# Nanobody replacements against a weevil ACB domain-containing protein

The target is an ACB domain-containing protein from Curculionidae.

Target sequence: MIGQRENENLPIRFQSCLSLSNKRGCPPSTSDGLEIYGLLKQVTKGDINKPKPSAFNIVEKAKWDAWSKKKGLSKEEAMEEFIKTVRKAYSCTC

Starting nanobody, numbered sequentially: QVQLVESGGGLVQVGGSLRLSCVVSGSSLVPVELGWYRQAPGKRREMVADINKFGFTDYAGSVKGRFTISRDNAKKTSYLQMNNVKPEDTGVYYCRLFITSAYWGQGTQVTVSS

Folding the sequences together gives this model.
């Protein structure tokens, strides 16, 4: 019963976590920011579907790498990982 | 009812500019990602640009440096500024919204003429 309720509430928990991240005053580390970017891409688009950018384009490469690491996660799995990551990333609030 | 209304499409000359708008209504949930896709005749629908809640933007390589996506959270609107348009930019442009699942607009035609 509890497991079913958690699964049924995942979209709500995901949305609530997005709202919580708005209220934090401490920015996440660059690593956590890229993790969040990759998870949101996996949630909103699924598996990476663009070619690998040049290594000289450092920002685009980092974003591509972050998304490609999430390949194979379902939307639901990526939402769960997003929730875990946001909780960890914003725990630095003093 | 979530509704997406695209506007701003039409005829534009090569090298010209056009601004598309997508207004979201019918939801109080946080827009996680807003994006624009396009489909030319005989081609698959392709991503053009998107922007997430945290301000991260992505662009198709063919439009990078020419198009700019932005969002106005107060108006629940996304914008696609199309500069230096080319004939290959011709197609139907669709707004895409992700909140807990994806929603699509009806599309707006952009035609680039020489």
């Amino acid at each position: 019963m509890i497991g079913q309720r958690e699964n049924e509430n995942l979209p709500i928990r995901f949305q609530s976590c997005l709202s919580l991240s708005n209220k934090r005053g401490c920015p996440p580390s660059t690593s956590d920011g890229l993790e969040i970017y990759g998870l949101l891409k996996q949630v909103t688009k699924g598996d990476i579907n663009k070619p690998k950018p040049s290594a000289f384009n450092i920002v685009e490469k980092a974003k591509w790498d972050a998304w490609s690491k999430k390949k194979g996660l379902s939307k639901e799995e990526a939402m769960e990982e997003f929730i875990k990551t946001v909780r960890k990333a914003y725990s630095c609030t003093c | 009812q979530v509704q997406l209304v695209e506007s701003g499409g039409g005829l534009v000359q090569v090298g010209g500019s056009l601004r598309l708008s997508c207004v979201v209504s019918g939801s109080s949930l946080v827009p996680v990602e807003l994006g624009w896709y396009r489909q030319a005749p005989g081609k698959r629908r392709e991503m053009v640009a998107d922007i997430n809640k945290f301000g991260f933007t992505d662009y198709a390589g063919s439009v990078k440096g020419r198009f700019t996506i932005s969002r106005d959270n107060a108006k629940k609107t996304s914008y696609l500024q199309m500069n230096n348009v080319k004939p290959e930019d011709t197609g139907v442009y669709y707004c895409r919204l992700f909140i807990t699942s994806a929603y699509w607009g009806q599309g707006t035609q952009v035609t680039v003429s020489s």

All structures and binding effects described here are computed predictions rather than laboratory measurements.

## D50R

Asp50, in the binder's CDR2, forms salt bridges with target Lys41 and Lys45. The D50R variant is predicted to be far less able to bind than the starting design, our reference. No reliable pose emerges, probably because arginine brings positive charge up against the lysines.

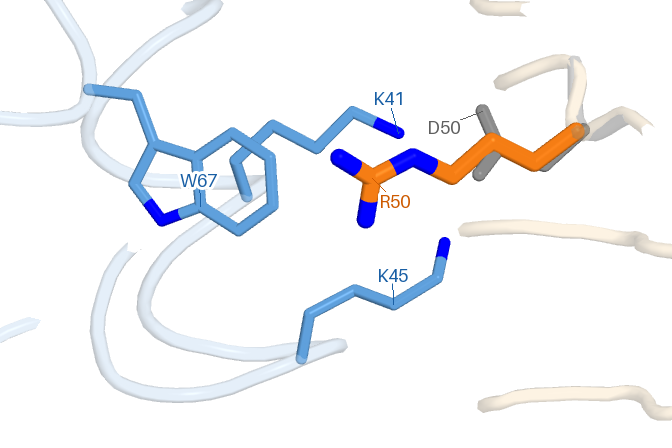
D50R overlaid on the reference pose near target Lys41, Lys45 and Trp67, with the old side chain gray, the new one orange and target residues blue. These views use one predicted model apiece and draw its polar contacts as dashes; the text goes by what most predictions agree on, which may be fewer bonds.

## D50A

The same lysine-paired aspartate becomes a small, neutral alanine. This variant shows much poorer predicted binding and no dependable pose. Alanine adds neither bulk nor repulsion, so losing the carboxylate appears damaging in itself.

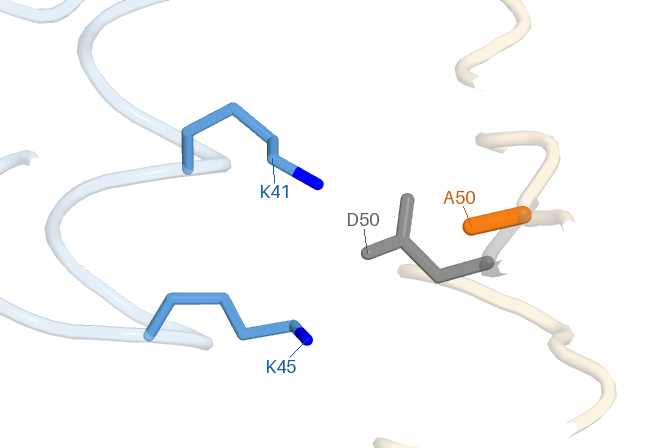
D50A beside target Lys41 and Lys45.

## L29R and F54I

Binder Leu29 in CDR1 rests against target Gln15, while Phe54 in CDR2 packs on target Ser21, Ile36 and Leu40. With both replacements applied, predicted binding is roughly maintained, and the reference stands.

Arg29 only grazes target Ile12 and Gln15, and Ile54 meets target Leu18, Asn22 and Leu40. Binder Tyr37 and Lys53 gain hydrogen bonds to target Lys45 and Ser19, respectively. Gains may offset losses, but the replacements cannot be judged separately.

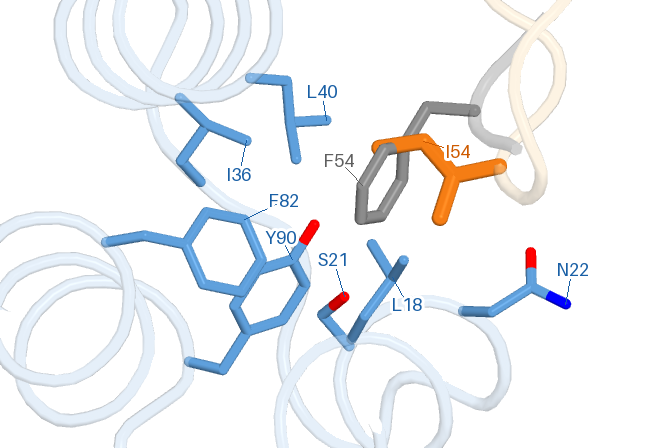
F54I among target Leu18, Ser21, Asn22, Ile36 and Leu40.

## D58Y

Asp58 in the binder's CDR2 forms salt bridges with target Lys41 and Lys63, hydrogen-bonds to target Tyr37, and packs on Tyr37 and Lys41. It also lies near the target's like-charged Glu60. The D58Y variant is expected to be far less able to bind.

The complex cannot be modelled with confidence. The lost salt bridges likely outweigh any relief from repulsion, and the ring may fit poorly.

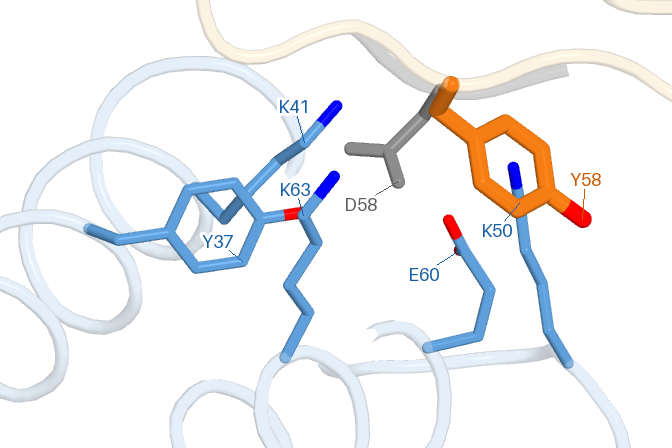
D58Y near target Tyr37, Lys41, Glu60 and Lys63.

## V32L

Binder Val32 in CDR1 packs on target Phe14 and Thr44. The V32L variant shows poorer predicted binding.

Leucine keeps these partners and reaches target Leu18 and Leu40, while binder Asp58 stops packing on target Lys41. The longer side chain may disturb the fit, a reminder that added contacts need not help.

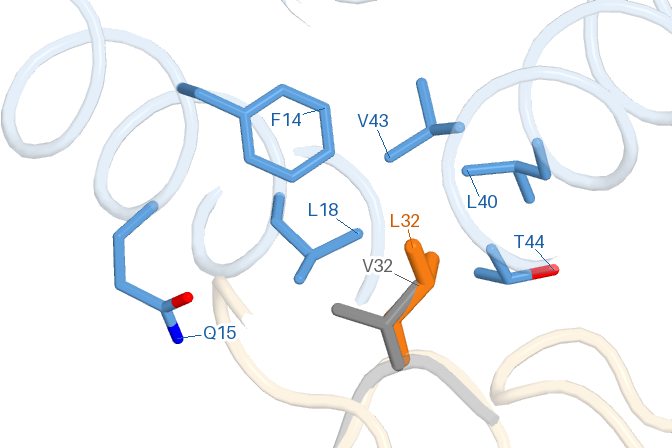
V32L with target Phe14, Leu18, Leu40 and Thr44.

## L29V

Binder Leu29, lying against target Gln15, is shortened to valine. With L29V applied, predicted binding is reduced.

Valine still touches Gln15, and binder Ile99 now packs there too, but binder Val30 loses its backbone hydrogen bond to that glutamine. Branching close to the backbone may shift CDR1.

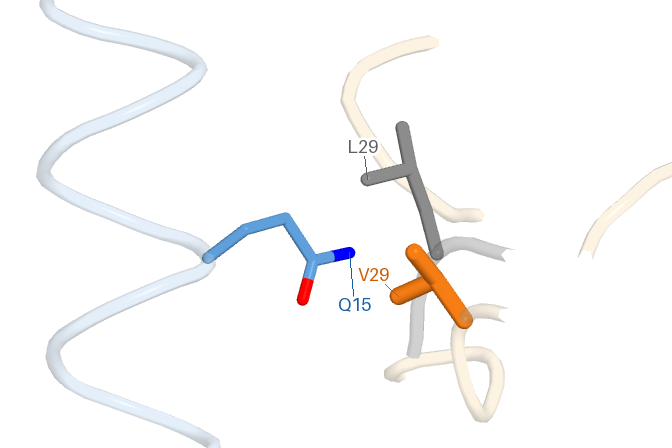
L29V beside target Gln15.

## D50Y and K53R

These CDR2 replacements alter binder Asp50, paired with target Lys41 and Lys45, and binder Lys53, which packs on target Leu18 and hydrogen-bonds to Asn22. The variant is predicted to leave the binder far less able to engage the target.

No credible pose results. Given the earlier variants, losing Asp50 could suffice as an explanation, so the effect of Arg53 remains unknown.

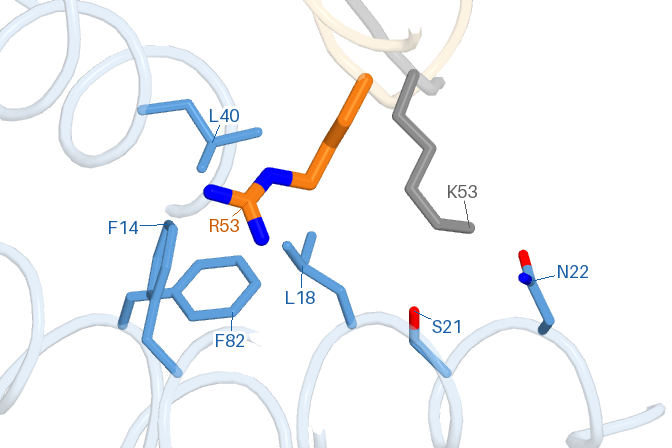
K53R overlaid on the reference pose near target Leu18, Ser21 and Asn22.

## V30I

Binder Val30 in CDR1 contacts the target through a backbone hydrogen bond to Gln15. The V30I variant shows better predicted binding and becomes the reference.

Isoleucine preserves that bond and adds packing on target Leu18 and Ser19. Its extra carbon seems to reach the helix surface while retaining valine's branched shape.

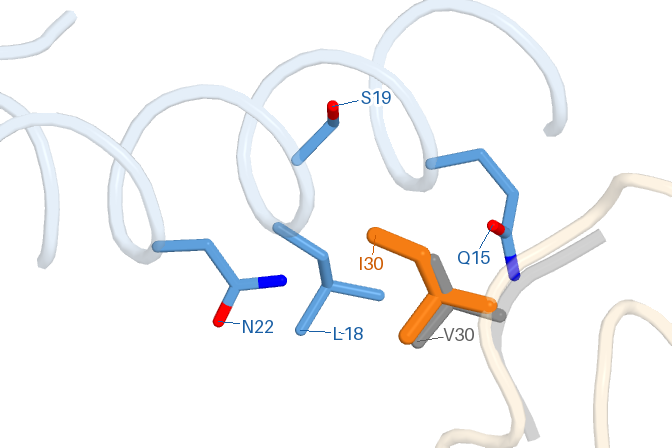
V30I with target Gln15, Leu18 and Ser19.

## D58F and F98L

Binder Asp58 engages target Tyr37, Lys41 and Lys63, and Phe98 in CDR3 packs on target Val43, Thr44 and Lys75. With both replaced, predicted binding is greatly reduced, and no trustworthy pose remains.

The result echoes D58Y and again suggests a need for the carboxylate, although shrinking Phe98 may contribute.

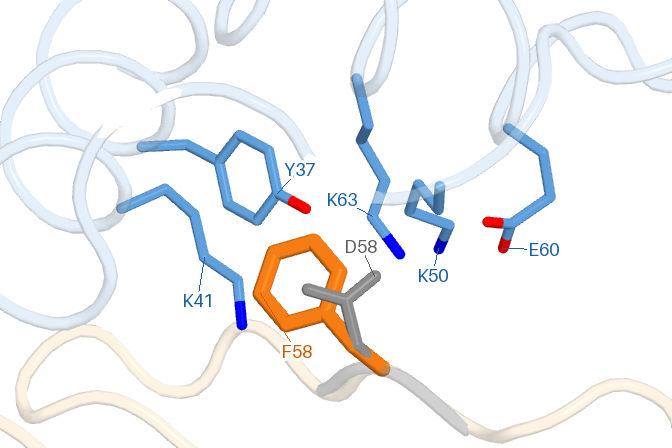
D58F overlaid on the reference pose near target Tyr37, Lys41, Glu60 and Lys63.

## T100V

Thr100 in the binder's CDR3 packs on target Pro11 and makes a backbone hydrogen bond to target Lys75. The T100V variant is expected to be about as able to bind, so the reference is retained.

The similarly shaped valine keeps these interactions, though binder Val32 loses the contact with target Leu18 that it has in the reference. Threonine's hydroxyl appears dispensable.

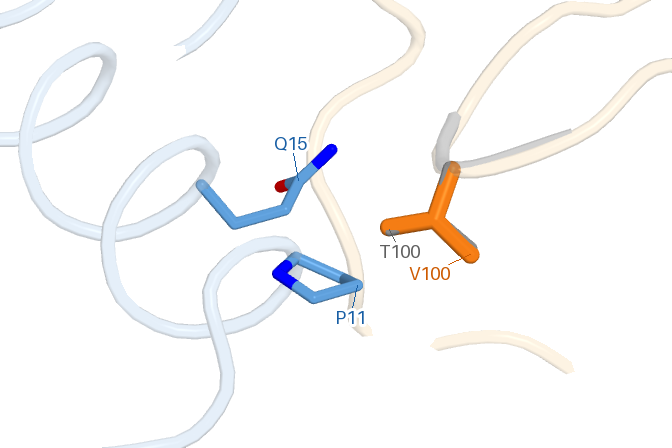
T100V near target Pro11 and Gln15.

## I30Y

Binder Ile30 packs on target Leu18 and Ser19, with its backbone hydrogen-bonded to target Gln15. The I30Y variant shows poorer computed binding.

The backbone bond survives, but the packing disappears. A long, flat ring apparently cannot settle where the compact isoleucine fits.

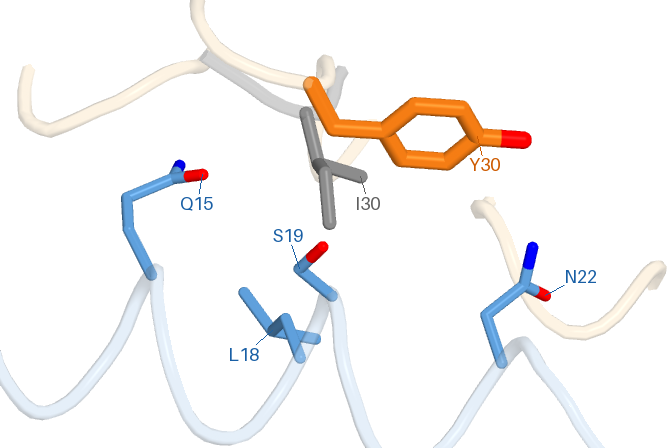
I30Y with target Gln15, Leu18 and Ser19.

## V32I and S101D

In the reference, binder Val32 packs on target Phe14 and Leu18, while Ser101 in CDR3 has no lasting target contact. With V32I and S101D applied, predicted binding is sharply reduced.

Ile32 additionally touches target Thr44 and Asp101 forms a salt bridge with target Lys75, while binder Phe54 loses contact with target Phe82. These changes hardly explain so large a decline. Crowding at position 32 would agree with V32L, but either replacement could be responsible.

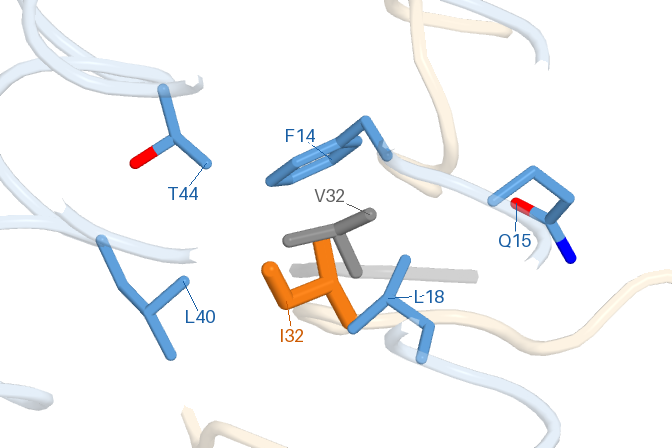
V32I among target Phe14, Leu18 and Thr44.

## L29N

Binder Leu29, which packs on target Gln15, becomes a polar residue of similar size. The L29N variant is predicted to be less able to bind.

Asparagine still touches Gln15, while binder Val32 loses target Leu18. That loss also accompanies the neutral T100V, so the contacts leave this result unexplained.

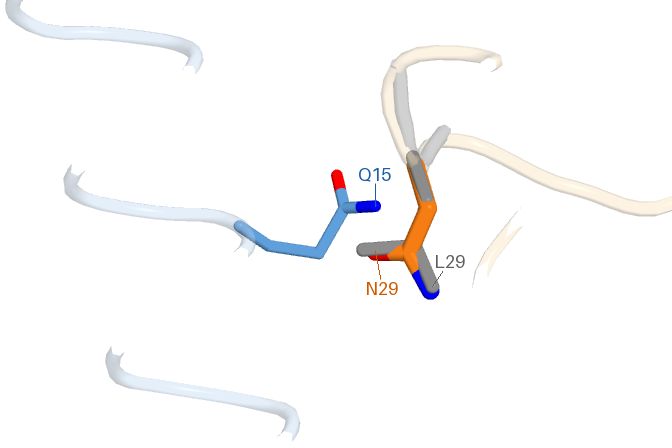
L29N beside target Gln15.

## F54S

In the reference, binder Phe54 occupies a hydrophobic patch formed by target Leu18, Ile36, Leu40, Phe82 and Tyr90. The F54S variant shows much poorer predicted binding and no convincing pose. A small polar side chain probably leaves this greasy surface uncovered.

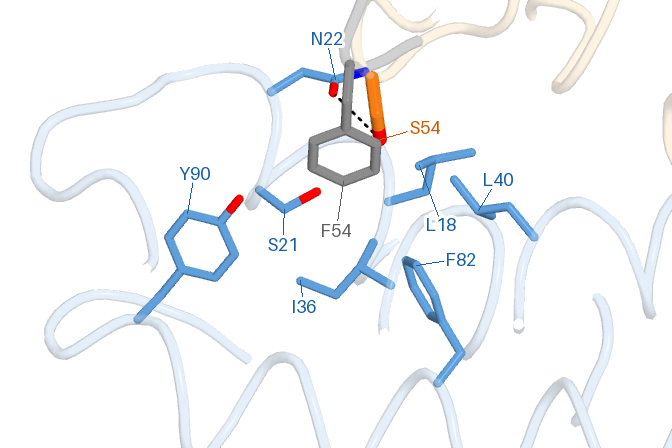
F54S with target Leu18, Ile36, Leu40, Phe82 and Tyr90.

## K53N

Binder Lys53 packs on target Leu18 and hydrogen-bonds to its backbone and to target Ser21 and Asn22. With K53N applied, predicted binding is essentially maintained, and the reference stays.

Asparagine keeps the Leu18 packing and the Asn22 bond, and binder Val32 regains target Thr44. Lysine's length and charge seem unnecessary here.

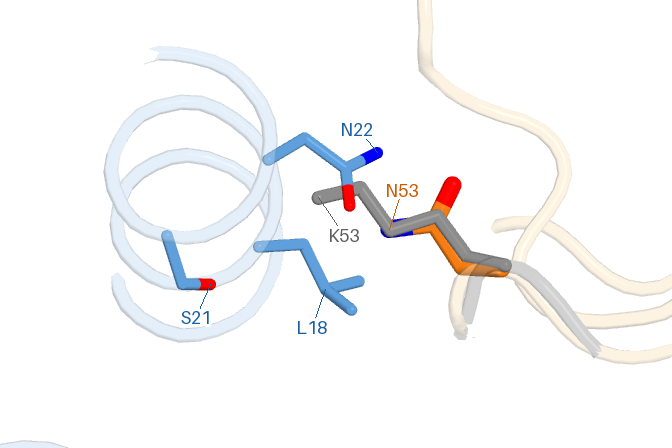
K53N near target Leu18, Ser21 and Asn22.

## F54A

Binder Phe54, seated among target Leu18, Ile36, Leu40, Phe82 and Tyr90, is trimmed to alanine. The variant is expected to be less able to bind.

Ala54 merely brushes target Leu18, Asn22 and Leu40. Binder Ile30 loses its packing on target Leu18 and Ser19, and binder Asn52 loses target Leu40. New hydrogen bonds from binder Tyr37 and Lys53 to target Lys45 and Ser19 apparently cannot compensate. The decline is milder than with serine, perhaps because alanine is nonpolar.

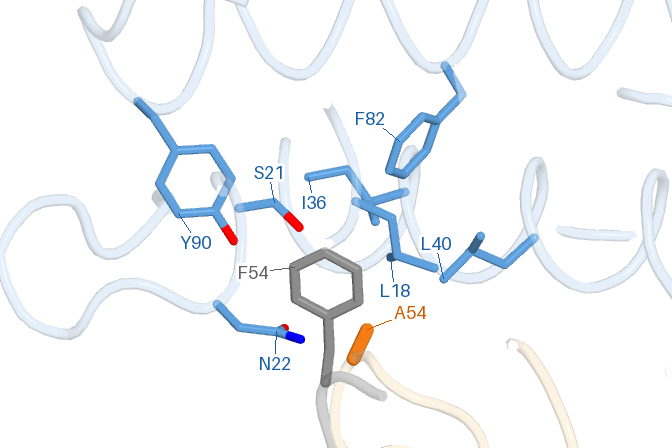
F54A among target Leu18, Asn22, Ile36, Leu40 and Phe82.

## D50P and I99K

Binder Asp50 pairs with target Lys41 and Lys45, and Ile99 in CDR3 makes a backbone hydrogen bond to target Gln15. The double variant shows far poorer predicted binding, with no reliable pose.

Proline removes the charge and may distort the backbone. As with every Asp50 replacement, the missing salt bridges are a likely cause, and the role of Lys99 cannot be separated.

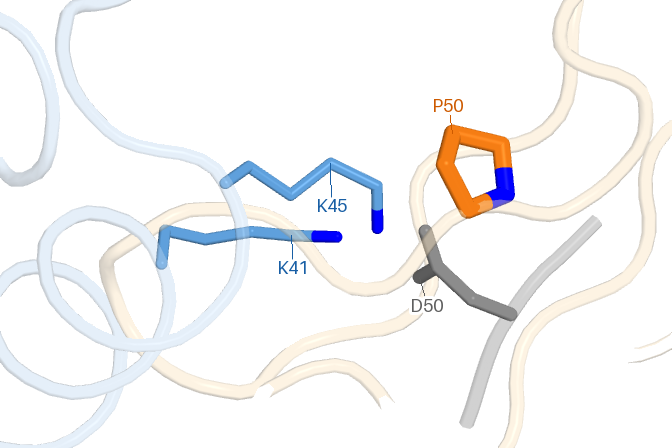
D50P overlaid on the reference pose beside target Lys41 and Lys45.

## F54Y and I99T

Binder Phe54 fills the hydrophobic patch around target Leu40, and binder Ile99 bonds to target Gln15 through its backbone. With F54Y and I99T applied, predicted binding is enhanced, and this variant becomes the reference.

Tyr54 packs on target Leu18, Ile36, Leu40 and Phe82, though no longer on Tyr90, and Thr99 keeps the backbone bond. Both replacements add a hydroxyl while preserving a ring or a branch. The contacts do not reveal which helps, or why.

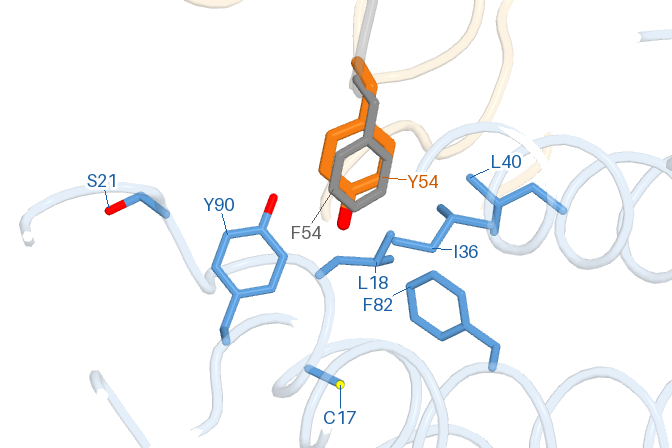
F54Y with target Leu18, Ile36, Leu40, Phe82 and Tyr90.

## K53S

Binder Lys53 now packs on target Leu18 and hydrogen-bonds to its backbone. The K53S variant is predicted to be better able to bind and is carried forward.

Serine instead hydrogen-bonds to target Asn22. A short polar group may make this bond with less loss of flexibility than lysine incurs. Asparagine also reaches Asn22 without a gain, though in an earlier reference, so the bond alone is an incomplete explanation.

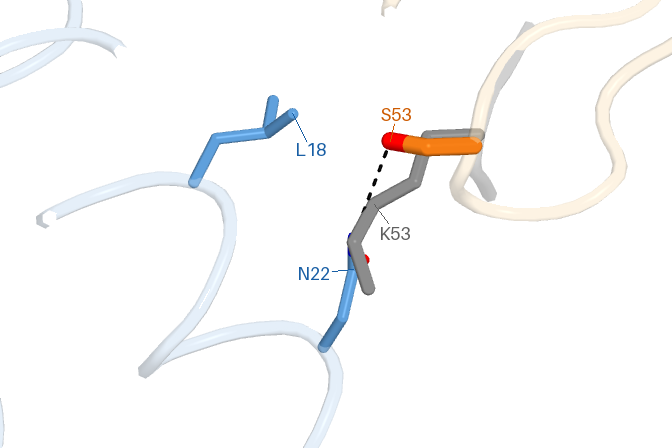
K53S beside target Leu18 and Asn22.

## The resulting design

The best design combines V30I, K53S, F54Y and I99T. Its predicted binding is far better than that of the starting nanobody, and its interface is modelled with confidence.

Final sequence: QVQLVESGGGLVQVGGSLRLSCVVSGSSLIPVELGWYRQAPGKRREMVADINSYGFTDYAGSVKGRFTISRDNAKKTSYLQMNNVKPEDTGVYYCRLFTTSAYWGQGTQVTVSS

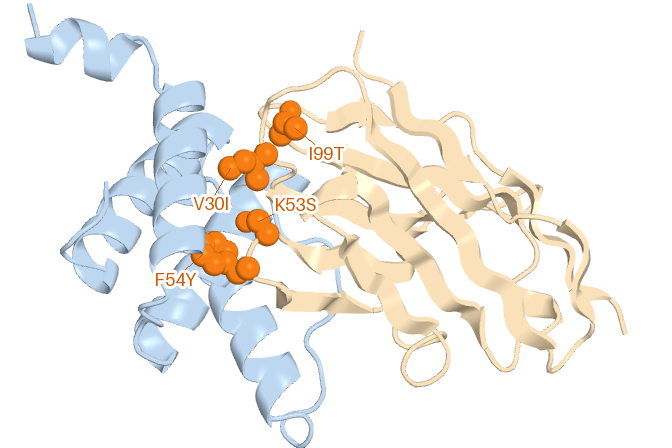
The final complex, with the target pale blue, the binder pale orange and side chains that differ from the start as orange spheres.

## What the target asks of a binder

The predictions favor acidic side chains facing the target's lysines: binder Asp50 for Lys41 and Lys45, and Asp58 for Lys41 and Lys63. Binder Glu33 also pairs with Lys41 and Lys45, although it is never varied.

They also favor an aromatic ring at binder position 54, covering target Ile36, Leu40 and Phe82. In the final model, Tyr54 additionally hydrogen-bonds to target Ser21. Beside it, a small polar residue at position 53 suits target Asn22.

Along the helix bearing target Phe14, Gln15 and Leu18, the preferred binder residues are aliphatic and closely fitted: Leu29, Ile30 and Val32. Binder positions 30 and 99 hold Gln15 through their backbones, and position 100 accepts threonine or valine.

The changes to avoid, according to these predictions, are removing the charge at binder position 50 or 58, placing a tiny residue at 54, using valine or asparagine at 29, putting tyrosine at 30, and enlarging 32.